The target was the H/ACA RNA-protein complex protein Gar1 from Candidatus Methanomethylophilaceae archaeon, possibly only one domain of it.

Target sequence: MDYLGEVETITHDGKIIVRAVTTPDVNNTVFDSLEHKIGTVKRVFGPVDSPYVTVLPTTKADLNGYLNKKTYFKGENRNGKDKGRRGRN

Starting antibody, heavy chain then light chain, each numbered sequentially from its own first residue: VH: QVQLRESGPGLVKPSQTLSLTCTVSGDSVSNEDYGWNWIRQRPGRGLEWIGYIFYEGIIRYNPSLRSRIAISLETAKNQLSLRLSSVSAADTAIYYCARLRYDEIDYYYYEYFDFWGQGTLVTVSS VL: DIQMTQSPSSLSASVGDRVTITCRASHNISNYLNWYQQKPGKAPKLLIYAASRLHSGVPSRFSGSGSRTDFTLTISSLQPEDFAAYYCQQSYGVPFTFGQGTRLEIK

Backbone model:
């Protein structure tokens, strides 16, 4: 699992926003530091060097408990491919 | 189709707070696809980004101004606002609001200012 | 902060000329570079994004090229309505920053 970033905010409609250090793919699974699934990537936006990632949580209960928590994701093994991230140069 | 229009006082005294409003038509400030920005252009100088807000609650400010800025959305009025505290003559500028749009191209995300307001001149003077 | 330096700061040209304006970034910004046109008394207007992609409704005489730190805006055959100021802007990092501008004047 790769480090994604820290949860910066919870939206009014129950989405998790992560301030990320890398760019995941849409639909990648996002985990907490204990490897529990917390949701899936819906969208990536914002500056290339500090992108924001919208995560659709698996449950809408207790979302504020994720604030400031570290998150992780499983990336696909894509040899030689760049995708929507700073590392593409 | 999309239009942005700045409004506020043209003259502000030093040490006071500058307050501006941007009214959006043809789109909603609660549209999560866009960022809502303030940008200024000081006399004889280029453009300076002040900050943005997304409806999701993401706010970023230019570090050079961060301690003095507040940007917010008033969704009921479809408005973006700027407050800049403790102004001086150095804050005299034309202030623009602008919409930040993104496009995904070949798995890369690109952002740009696709619509701007007409700008409003704010003069800071005794 | 990523500094953007434009060259030249002003330029005189005639209708029909090919015009080139350059922009240099202090950091590698890949292709996260936009170009804007600003006519007197008006707000800036987007011309090009992602270094080379023409915004909808912009005439094809405008083109952009470059990557990393060195970028170019080209007008292939200058028209009377192209006399304006031009700004590059990086979207790689916060704060977003603009070049100091290039004024294009009629000769």
């Amino acid at each position: 699992m790769d480090y994604l970033g820290e949860v910066e905010t919870i939206t009014h409609d129950g989405k998790i926003i992560v301030r990320a250090v890398t760019t995941p793919d849409v639909n990648n699974t996002v985990f907490d530091s204990l490897e529990h699934k917390i949701g899936t990537v819906k969208r990536v936006f914002g500056p290339v060097d500090s992108p924001y990632v919208t995560v659709l949580p698996t449950t809408k209960a207790d979302l504020n408990g994720y604030l400031n928590k570290k998150t992780y994701f499983k990336g696909e093994n894509r040899n030689g491919k760049d995708k929507g991230r700073r590392g593409r140069n | 189709q999309v239009q942005l229009r700045e409004s506020g006082p043209g003259l502000v005294k030093p040490s006071q707070t500058l307050s501006l409003t941007c009214t959006v038509s043809g789109d909603s400030v609660s549209n999560e696809d866009y960022g809502w920005n303030w940008i200024r252009q000081r006399p004889g100088r280029g453009l300076e980004w002040i900050g943005y807000i997304f409806y999701e609650g993401i706010i970023r400010y230019n570090p050079s101004l961060r301690s003095r800025i507040a940007i917010s959305l008033e969704t009921a009025k479809n408005q973006l606002s700027l407050r800049l505290s403790s102004v001086s003559a150095a804050d005299t500028a034309i202030y623009y609001c602008a919409r930040l749009r993104y496009d995904e191209i070949d798995y890369y995300y690109y952002e740009y200012f696709d619509f701007w307001g007409q700008g409003t001149l704010v003069t800071v003077s005794s | 902060d990523i500094q953007m330096t434009q060259s030249p700061s002003s330029l005189s040209a005639s209708v029909g000329d090919r015009v080139t304006i350059t922009c240099r970034a202090s950091h590698n910004i890949s292709n996260y570079l936009n170009w804007y046109q600003q006519k007197p008394g008006k707000a800036p207007k987007l011309l090009i994004y992602a270094a080379s992609r023409l915004h909808s409704g912009v005439p094809s005489r405008f083109s952009g090229s470059g990557s990393r730190t060195d970028f170019t805006l080209t007008i292939s055959s200058l028209q009377p309505e192209d006399f304006a100021a031009y700004y590059c802007q990086q979207s790689y990092g916060v704060p977003f920053t603009f070049g100091q501008g290039t004024r294009l004047e009629i000769k």

Every structure and every outcome below was computed by a model; none was measured in an experiment.

## Mutant 1: light-chain position 93

The replacement was G to S at position 93 of the light chain, in CDR-L3. Its predicted effect on binding, judged against the starting antibody, was an improvement, so this mutant became the current lead. G93 had only brushed the target's P47 and D49. S93 formed a hydrogen bond to D49, a plausible source of the gain, since glycine has no side chain to offer a polar neighbor. Heavy-chain Y109 also picked up packing on F45 and side-chain hydrogen bonds to the backbone of G46 and P47.

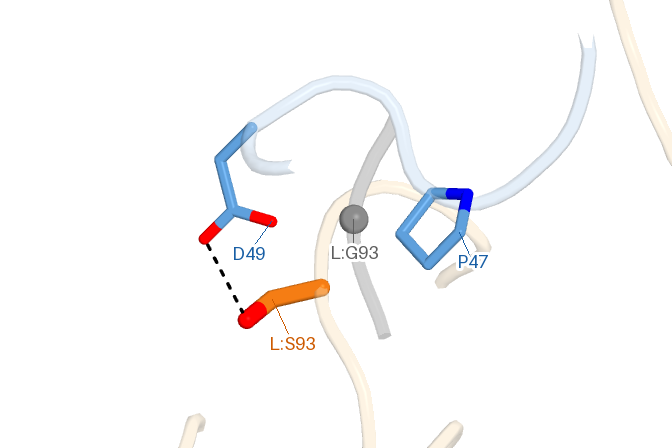
Light-chain G93S beside target residues P47 and D49, with the old side chain in gray, the new one in orange and the target in blue. Dashes in these pictures mark polar contacts in a single prediction; a bond that most other predictions lack is treated as absent in the text.

## Mutant 2: heavy-chain position 109

The replacement was Y to V at position 109 of the heavy chain, in CDR-H3. Judged against the current lead, the mutant's predicted hold on the target was far looser, and the lead stayed as it was. Y109 had packed on the target's V44, F45 and G46, and its side chain had hydrogen-bonded to the backbone of G46 and P47. The model gave no trustworthy placement for V109, so its new contacts could not be read. Valine is smaller and has no hydroxyl, which probably cost both kinds of contact.

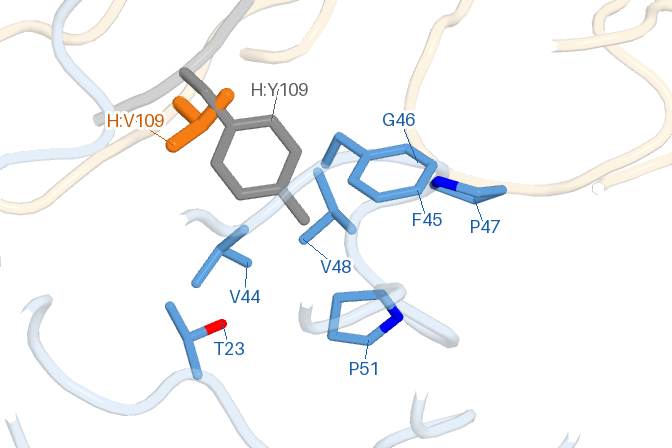
Heavy-chain Y109V, drawn with target residues T23, V44, F45, G46, P47, V48 and P51.

## Mutant 3: heavy-chain positions 105 and 108

Two replacements in CDR-H3 of the heavy chain were made together: I to N at position 105 and Y to F at position 108. Predicted affinity for the target was similar to that of the current lead, which was kept. Neither I105 nor N105 held a steady contact with the target. Y108 had grazed the target's R85, and F108 grazed K83, G84, R85 and R88. Swapping one set of glancing touches for another probably offered little to gain or lose.

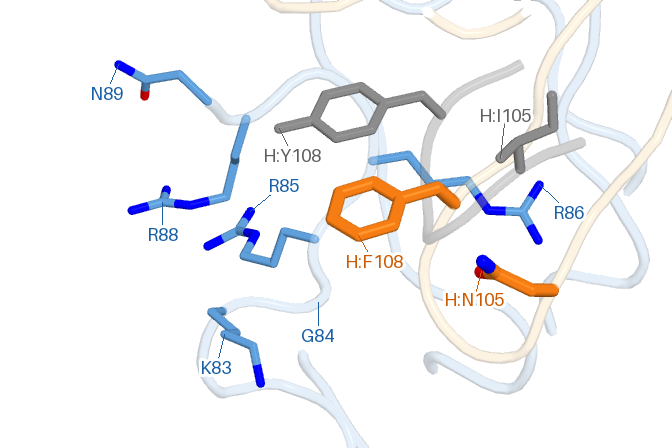
Heavy-chain I105N and Y108F, drawn with target residues K83, G84, R85, R86, R88 and N89.

## Mutant 4: heavy-chain position 52 and light-chain position 92

This mutant combined Y to R at position 52 of the heavy chain, in CDR-H2, with Y to P at position 92 of the light chain, in CDR-L3. The predicted effect on binding, against the current lead, was a large reduction, and the lead was retained. Heavy-chain Y52 had made only light contact with the target's G46, P47 and Y52. Light-chain Y92 had done more, packing on V48 and D49 and sharing backbone-to-backbone hydrogen bonds with them. Neither new residue could be placed with confidence. Proline has no backbone N–H, which may have hurt a site that relied on backbone bonding, but the pair was not separated, so the blame could not be assigned.

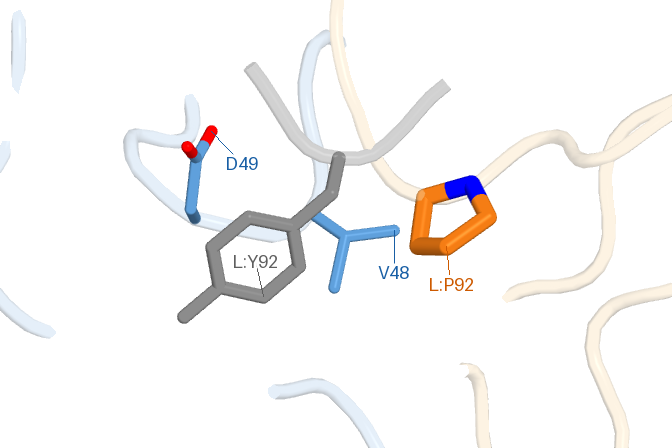
Light-chain Y92P, drawn with target residues V48 and D49.

## Mutant 5: heavy-chain position 107, Y to F

The replacement was Y to F at position 107 of the heavy chain, in CDR-H3. Judged against the current lead, the mutant's predicted hold was neither firmer nor looser, and the lead did not change. Y107 had no lasting contact with the target, and F107 merely grazed K83. Elsewhere, Y109 lost its side-chain hydrogen bonds to the backbone of G46 and P47. The contacts did not explain why that loss carried no predicted penalty.

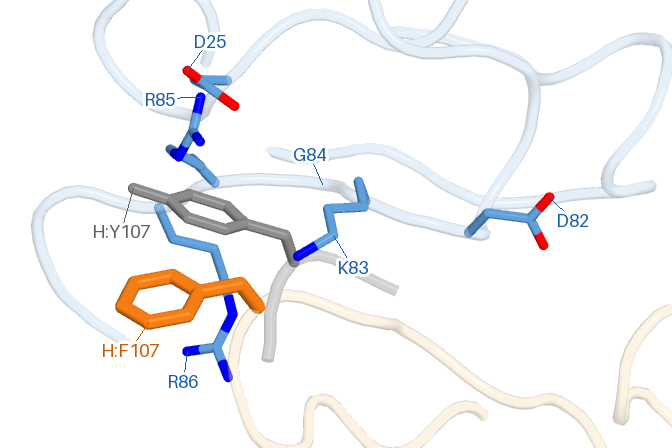
Heavy-chain Y107F, drawn with target residues D25, D82, K83, G84, R85 and R86.

## Mutant 6: heavy-chain position 107, Y to E

The replacement was Y to E at the same heavy-chain position, 107. Predicted affinity was again similar to the current lead's, and the lead stood. E107 touched the target's G84 and R85 only lightly, where Y107 had made no steady contact. Heavy-chain E32, in CDR-H1, gained a salt bridge with K42. An acid might have been expected to suit a neighborhood containing R85, but with so slight a touch its charge probably counted for little.

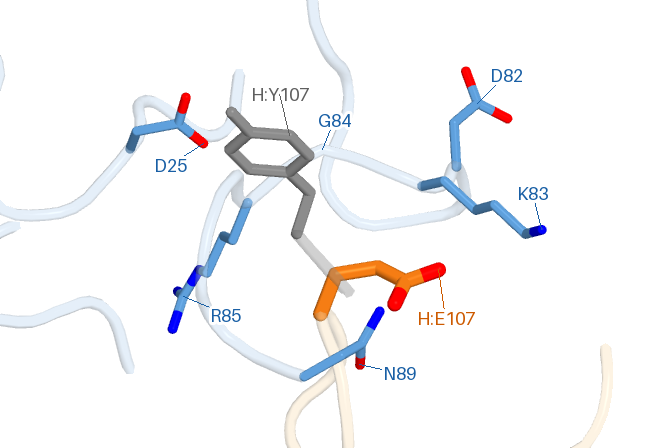
Heavy-chain Y107E, drawn with target residues D25, D82, K83, G84, R85 and N89.

## Mutant 7: heavy-chain positions 104 and 108

Two CDR-H3 replacements were made together in the heavy chain: E to Y at position 104 and Y to F at position 108. The predicted effect on binding, against the current lead, was an improvement, and this mutant became the new lead. E104 had held no steady contact. Y104 packed on the target's V26 and hydrogen-bonded through its side chain to that residue's backbone. F108 packed on R85 and R86, where Y108 had only grazed R85. Heavy-chain E32 gained a salt bridge with K42, and light-chain F96 gained packing on P47. The added aromatic contact probably helped, though the two replacements' shares could not be separated.

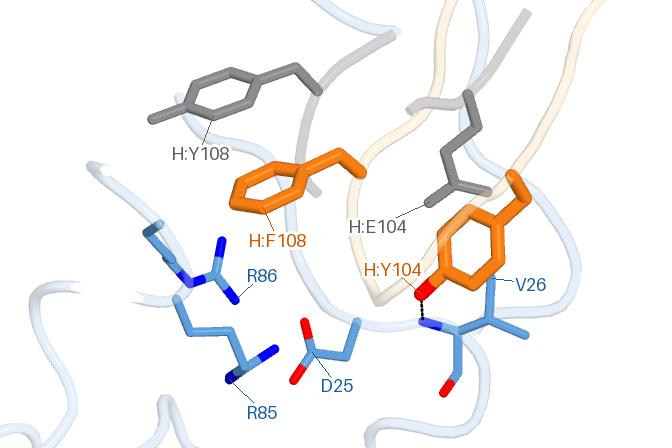
Heavy-chain E104Y and Y108F, drawn with target residues D25, V26, R85 and R86.

## Mutant 8: heavy-chain position 54 and light-chain position 93

This mutant paired F to S at position 54 of the heavy chain, in CDR-H2, with S to M at position 93 of the light chain, in CDR-L3. Judged against the current lead, its predicted hold on the target was far looser, and the lead was kept. F54 had packed on the target's F45, and S93 had hydrogen-bonded to D49. The modelled positions of S54 and M93 were too uncertain to interpret. The exchange put a small polar residue against a phenylalanine and a nonpolar one beside an acid, and either mismatch may have contributed.

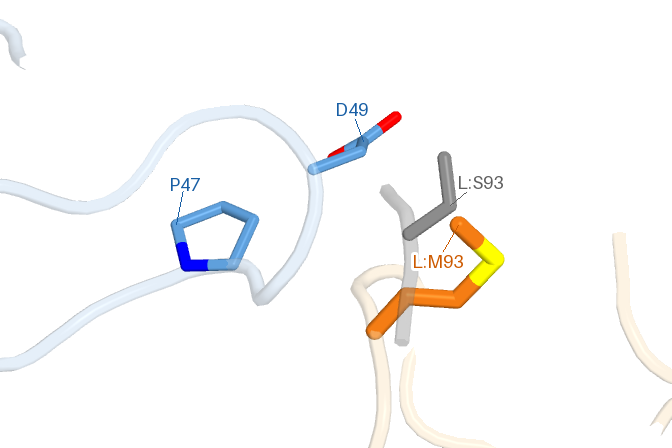
Light-chain S93M, drawn with target residues P47 and D49.

## Mutant 9: heavy-chain position 111

The replacement was E to Q at position 111 of the heavy chain, in CDR-H3. Predicted affinity was higher than the current lead's, and this mutant took over as lead. Q111 kept the side-chain hydrogen bond to the backbone of the target's G46 but lost E111's packing on that glycine. Glutamine can make such a bond without bringing a charge, which may have helped.

The whole pose also shifted, so the gain could not be pinned on that one contact. In the heavy chain, D33 gained a hydrogen bond from its backbone to R43, R60 a salt bridge with E8, and Y102 a side-chain bond to the backbone of G46. E32 lost its salt bridge with K42, and Y104 lost its contacts with V26.

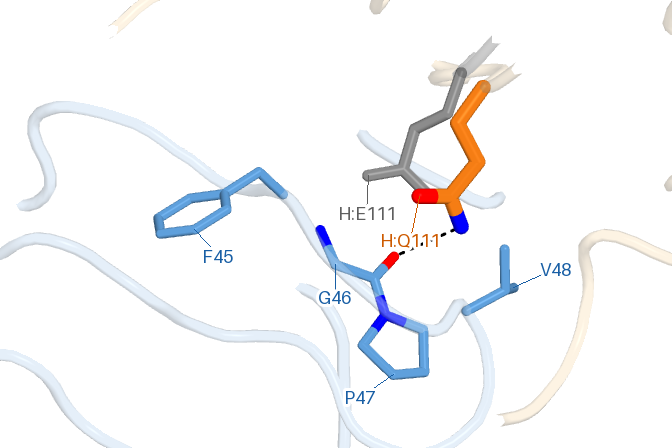
Heavy-chain E111Q, drawn with target residues F45, G46, P47 and V48.

## Mutant 10: heavy-chain position 60

The replacement was R to D at position 60 of the heavy chain, in CDR-H2. The predicted effect on binding, against the current lead, was an improvement, and this mutant became the lead. R60 had formed a salt bridge with the target's E8 but had also sat close to R19, a like charge. D60 gave up the salt bridge and kept both the hydrogen bond to the target's Y52 and the packing on it. Relief from the repulsion at R19 probably outweighed the lost bridge. In CDR-H3, Y107 gained packing on D25 and F108 on R86, while Y109 lost packing on G84.

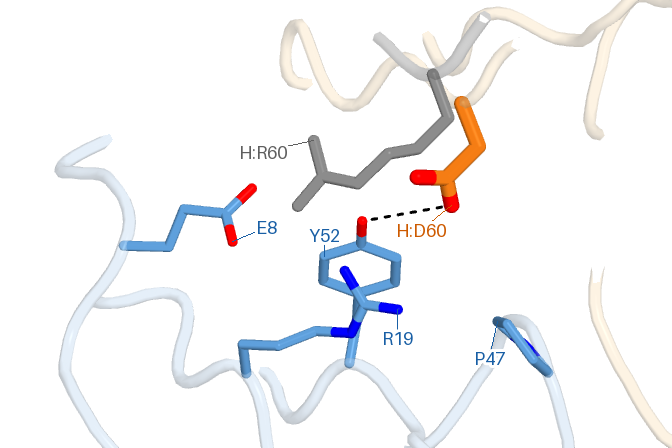
Heavy-chain R60D, drawn with target residues E8, R19, P47 and Y52.

## Mutant 11: light-chain position 92

The replacement was Y to K at position 92 of the light chain, in CDR-L3. Judged against the current lead, the mutant's predicted hold was neither firmer nor looser, and the lead remained. K92 kept the backbone-to-backbone hydrogen bonds with the target's V48 and D49 and still packed on D49, losing only the packing on V48. The surviving backbone bonds, which do not depend on the side chain, probably explain the tolerance.

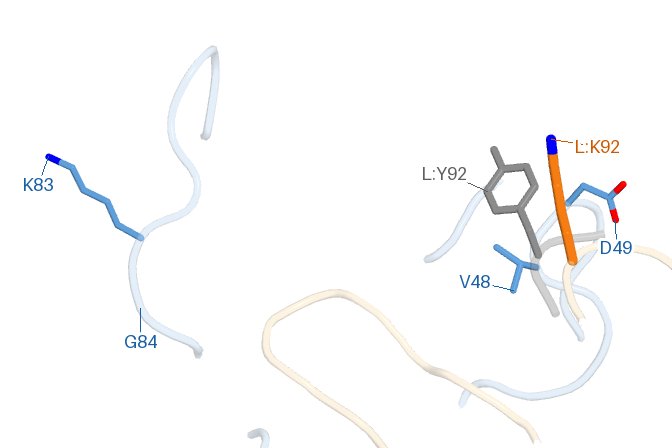
Light-chain Y92K, drawn with target residues V48, D49, K83 and G84.

## Mutant 12: heavy-chain position 33 and light-chain position 30

This mutant joined D to N at position 33 of the heavy chain, in CDR-H1, with S to K at position 30 of the light chain, in CDR-L1. Predicted affinity was similar to the current lead's, and the lead was unchanged. The backbone hydrogen bond from D33 to the target's R43 was lost, leaving N33 in light contact with that residue. K30 grazed N89, where S30 had touched nothing steadily. Heavy-chain E32 no longer sat close to D13, a like charge. That relief may have offset the lost bond.

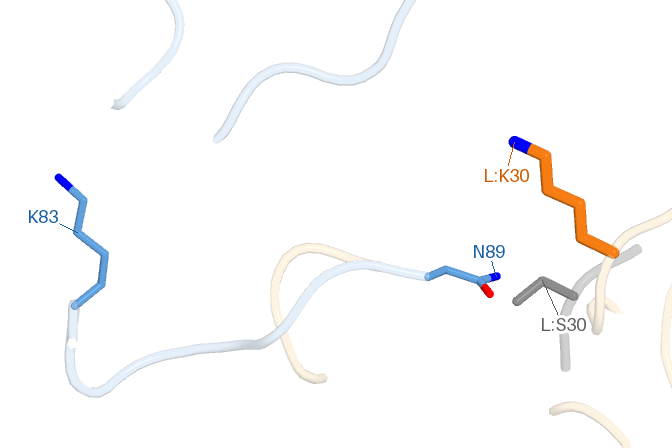
Light-chain S30K, drawn with target residues K83 and N89.

## Mutant 13: light-chain position 30

The replacement was S to N at position 30 of the light chain, in CDR-L1. The predicted effect on binding, against the current lead, was neutral, and the lead stayed in place. Neither S30 nor N30 held a steady contact with the target. Exchanging one small polar residue for another, away from any lasting contact, probably gave the interface little to respond to.

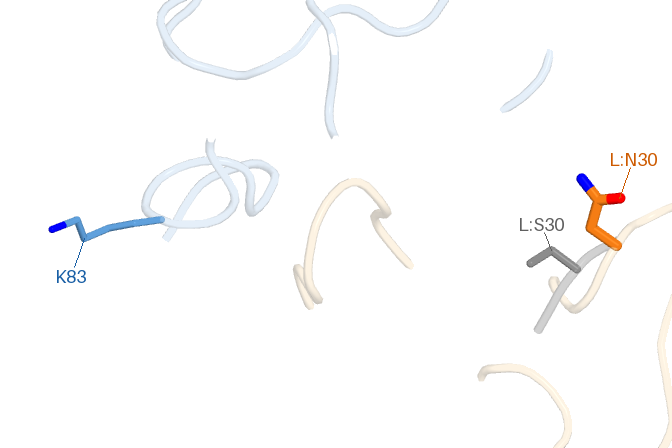
Light-chain S30N, drawn with target residue K83.

## Mutant 14: light-chain position 94

The replacement was V to Y at position 94 of the light chain, in CDR-L3. Judged against the current lead, the mutant's predicted hold was looser, and the lead was kept. V94 had packed on the target's P47, and Y94 did the same, so the listed contacts did not account for the loss. Tyrosine's greater bulk may have suited the space less well than compact valine.

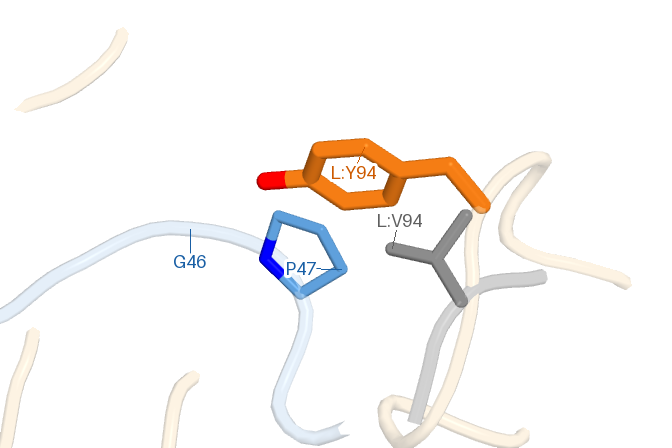
Light-chain V94Y, drawn with target residues G46 and P47.

## Mutant 15: heavy-chain position 107, Y to D

The replacement was Y to D at position 107 of the heavy chain, in CDR-H3. Predicted affinity was similar to the current lead's, and the lead held its place. In this lead, Y107 packed on the target's D25 and R78 and made a hydrogen bond from its backbone to R86. D107 lost all of that and sat near D25, a like charge. Heavy-chain E56 gained packing on I17, which may have made up part of the difference.

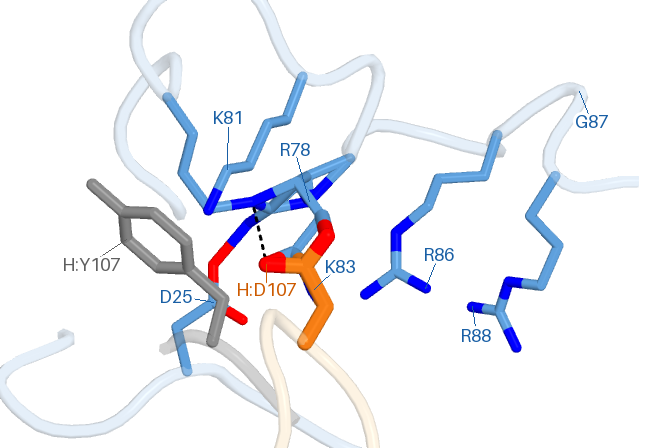
Heavy-chain Y107D, drawn with target residues D25, R78, K81, K83, R86, G87 and R88.

## Mutant 16: heavy-chain position 107, Y to S

The replacement was Y to S at heavy-chain position 107. The predicted effect on binding, against the current lead, was neutral, and the lead was carried on. The packing on the target's D25 and R78 and the backbone bond to R86 disappeared, while S107 formed a hydrogen bond to D25. A small polar side chain can pair with an acid, and that bond may have compensated for the lost contacts.

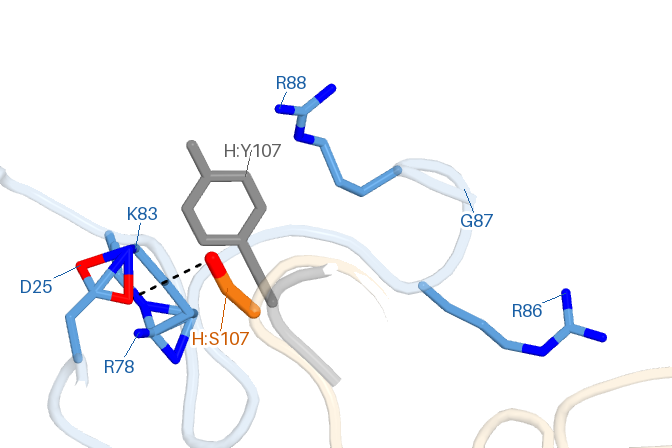
Heavy-chain Y107S, drawn with target residues D25, R78, K83, R86, G87 and R88.

## Mutant 17: heavy-chain position 109

The replacement was Y to L at position 109 of the heavy chain, in CDR-H3. Judged against the current lead, the mutant's predicted hold on the target was looser, and the lead was not replaced. Y109 had packed on T23, V44, F45, G46, V48 and R86, with side-chain hydrogen bonds to the backbone of G46 and P47. L109 kept only the packing on V44 and F45. Leucine is greasy enough for those two but has no hydroxyl, which probably explains part of the loss.

Nearby, Y102 lost its bond to the backbone of G46, and Y104 exchanged a bond to the backbone of V44 for packing on T23. E32 gained packing and a salt bridge on R43, evidently not enough to compensate.

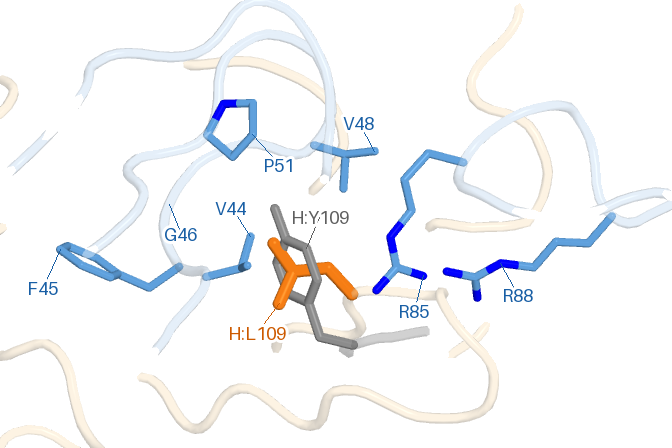
Heavy-chain Y109L, drawn with target residues V44, F45, G46, V48, P51, R85 and R88.

## Mutant 18: heavy-chain position 52

The replacement was Y to F at position 52 of the heavy chain, in CDR-H2. Predicted affinity was similar to the current lead's, and the lead was left unchanged. Heavy-chain Y52 had only skimmed the target's G46, P47 and Y52, whereas F52 packed on P47. Heavy-chain D60 lost its hydrogen bond to the target's Y52. The new nonpolar contact and the lost polar one may have roughly cancelled.

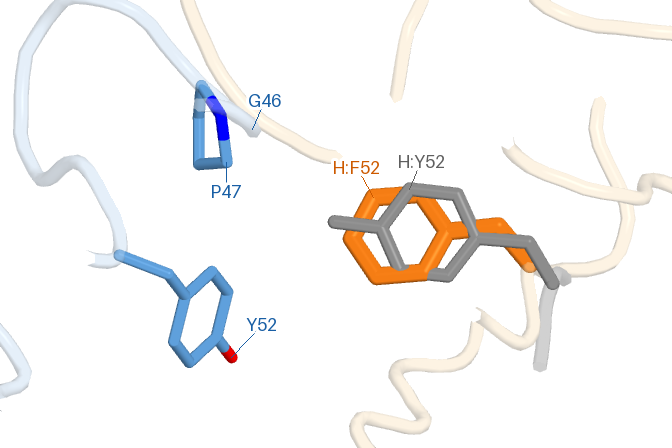
Heavy-chain Y52F, drawn with target residues G46, P47 and Y52.

## The final lead

The best design overall was mutant 10. It carried G93S in the light chain and R60D, E104Y, Y108F and E111Q in the heavy chain, and its predicted binding was far better than the starting antibody's.

Final antibody, heavy chain then light chain: VH: QVQLRESGPGLVKPSQTLSLTCTVSGDSVSNEDYGWNWIRQRPGRGLEWIGYIFYEGIIDYNPSLRSRIAISLETAKNQLSLRLSSVSAADTAIYYCARLRYDYIDYFYYQYFDFWGQGTLVTVSS VL: DIQMTQSPSSLSASVGDRVTITCRASHNISNYLNWYQQKPGKAPKLLIYAASRLHSGVPSRFSGSGSRTDFTLTISSLQPEDFAAYYCQQSYSVPFTFGQGTRLEIK

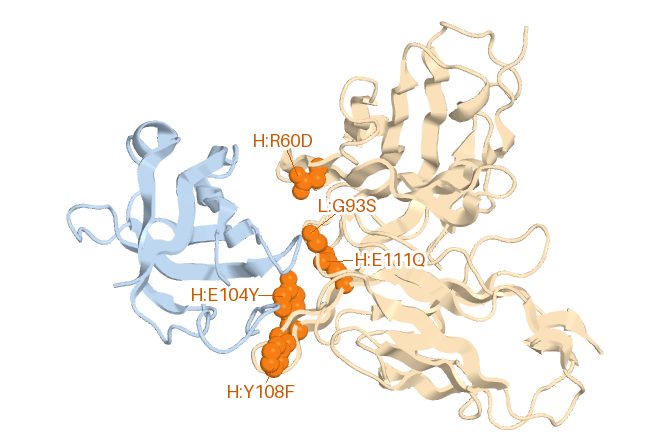
The whole final complex, with the target in pale blue, the antibody in pale orange and the side chains that differ from the start shown as orange spheres.

## What this target wants from a binder

The predictions favored a binder centered on the target's stretch from V44 to D49. Heavy-chain position 109 carried much of that contact and called for tyrosine: valine and leucine both weakened predicted binding. Its hydroxyl bonds were not the whole story, since one mutant lost them without penalty.

Around it, the predictions favored an uncharged hydrogen-bonding side chain at heavy-chain 111, serine over glycine at light-chain 93 beside D49, and compact valine over tyrosine at light-chain 94 against P47. At light-chain 92, lysine did as well as tyrosine while the backbone bonds survived. Proline there is best avoided, though it was tried only alongside another replacement. Phenylalanine at heavy-chain 54, against F45, looked worth keeping, with the same doubt.

Charge mattered near R19, where aspartate at heavy-chain 60 was favored over arginine. Tyrosine at 104 with phenylalanine at 108 helped as a pair, and their separate worth stayed unknown. Heavy-chain I58, packed on I17, F45 and Y52, and E56, bridged to R43, were never varied, so their importance was only inferred from their contacts.

Heavy-chain 107 accepted phenylalanine, glutamate, aspartate and serine without predicted gain or loss, and light-chain 30 was similarly indifferent. Such positions offered little leverage on binding and may leave room for other design needs.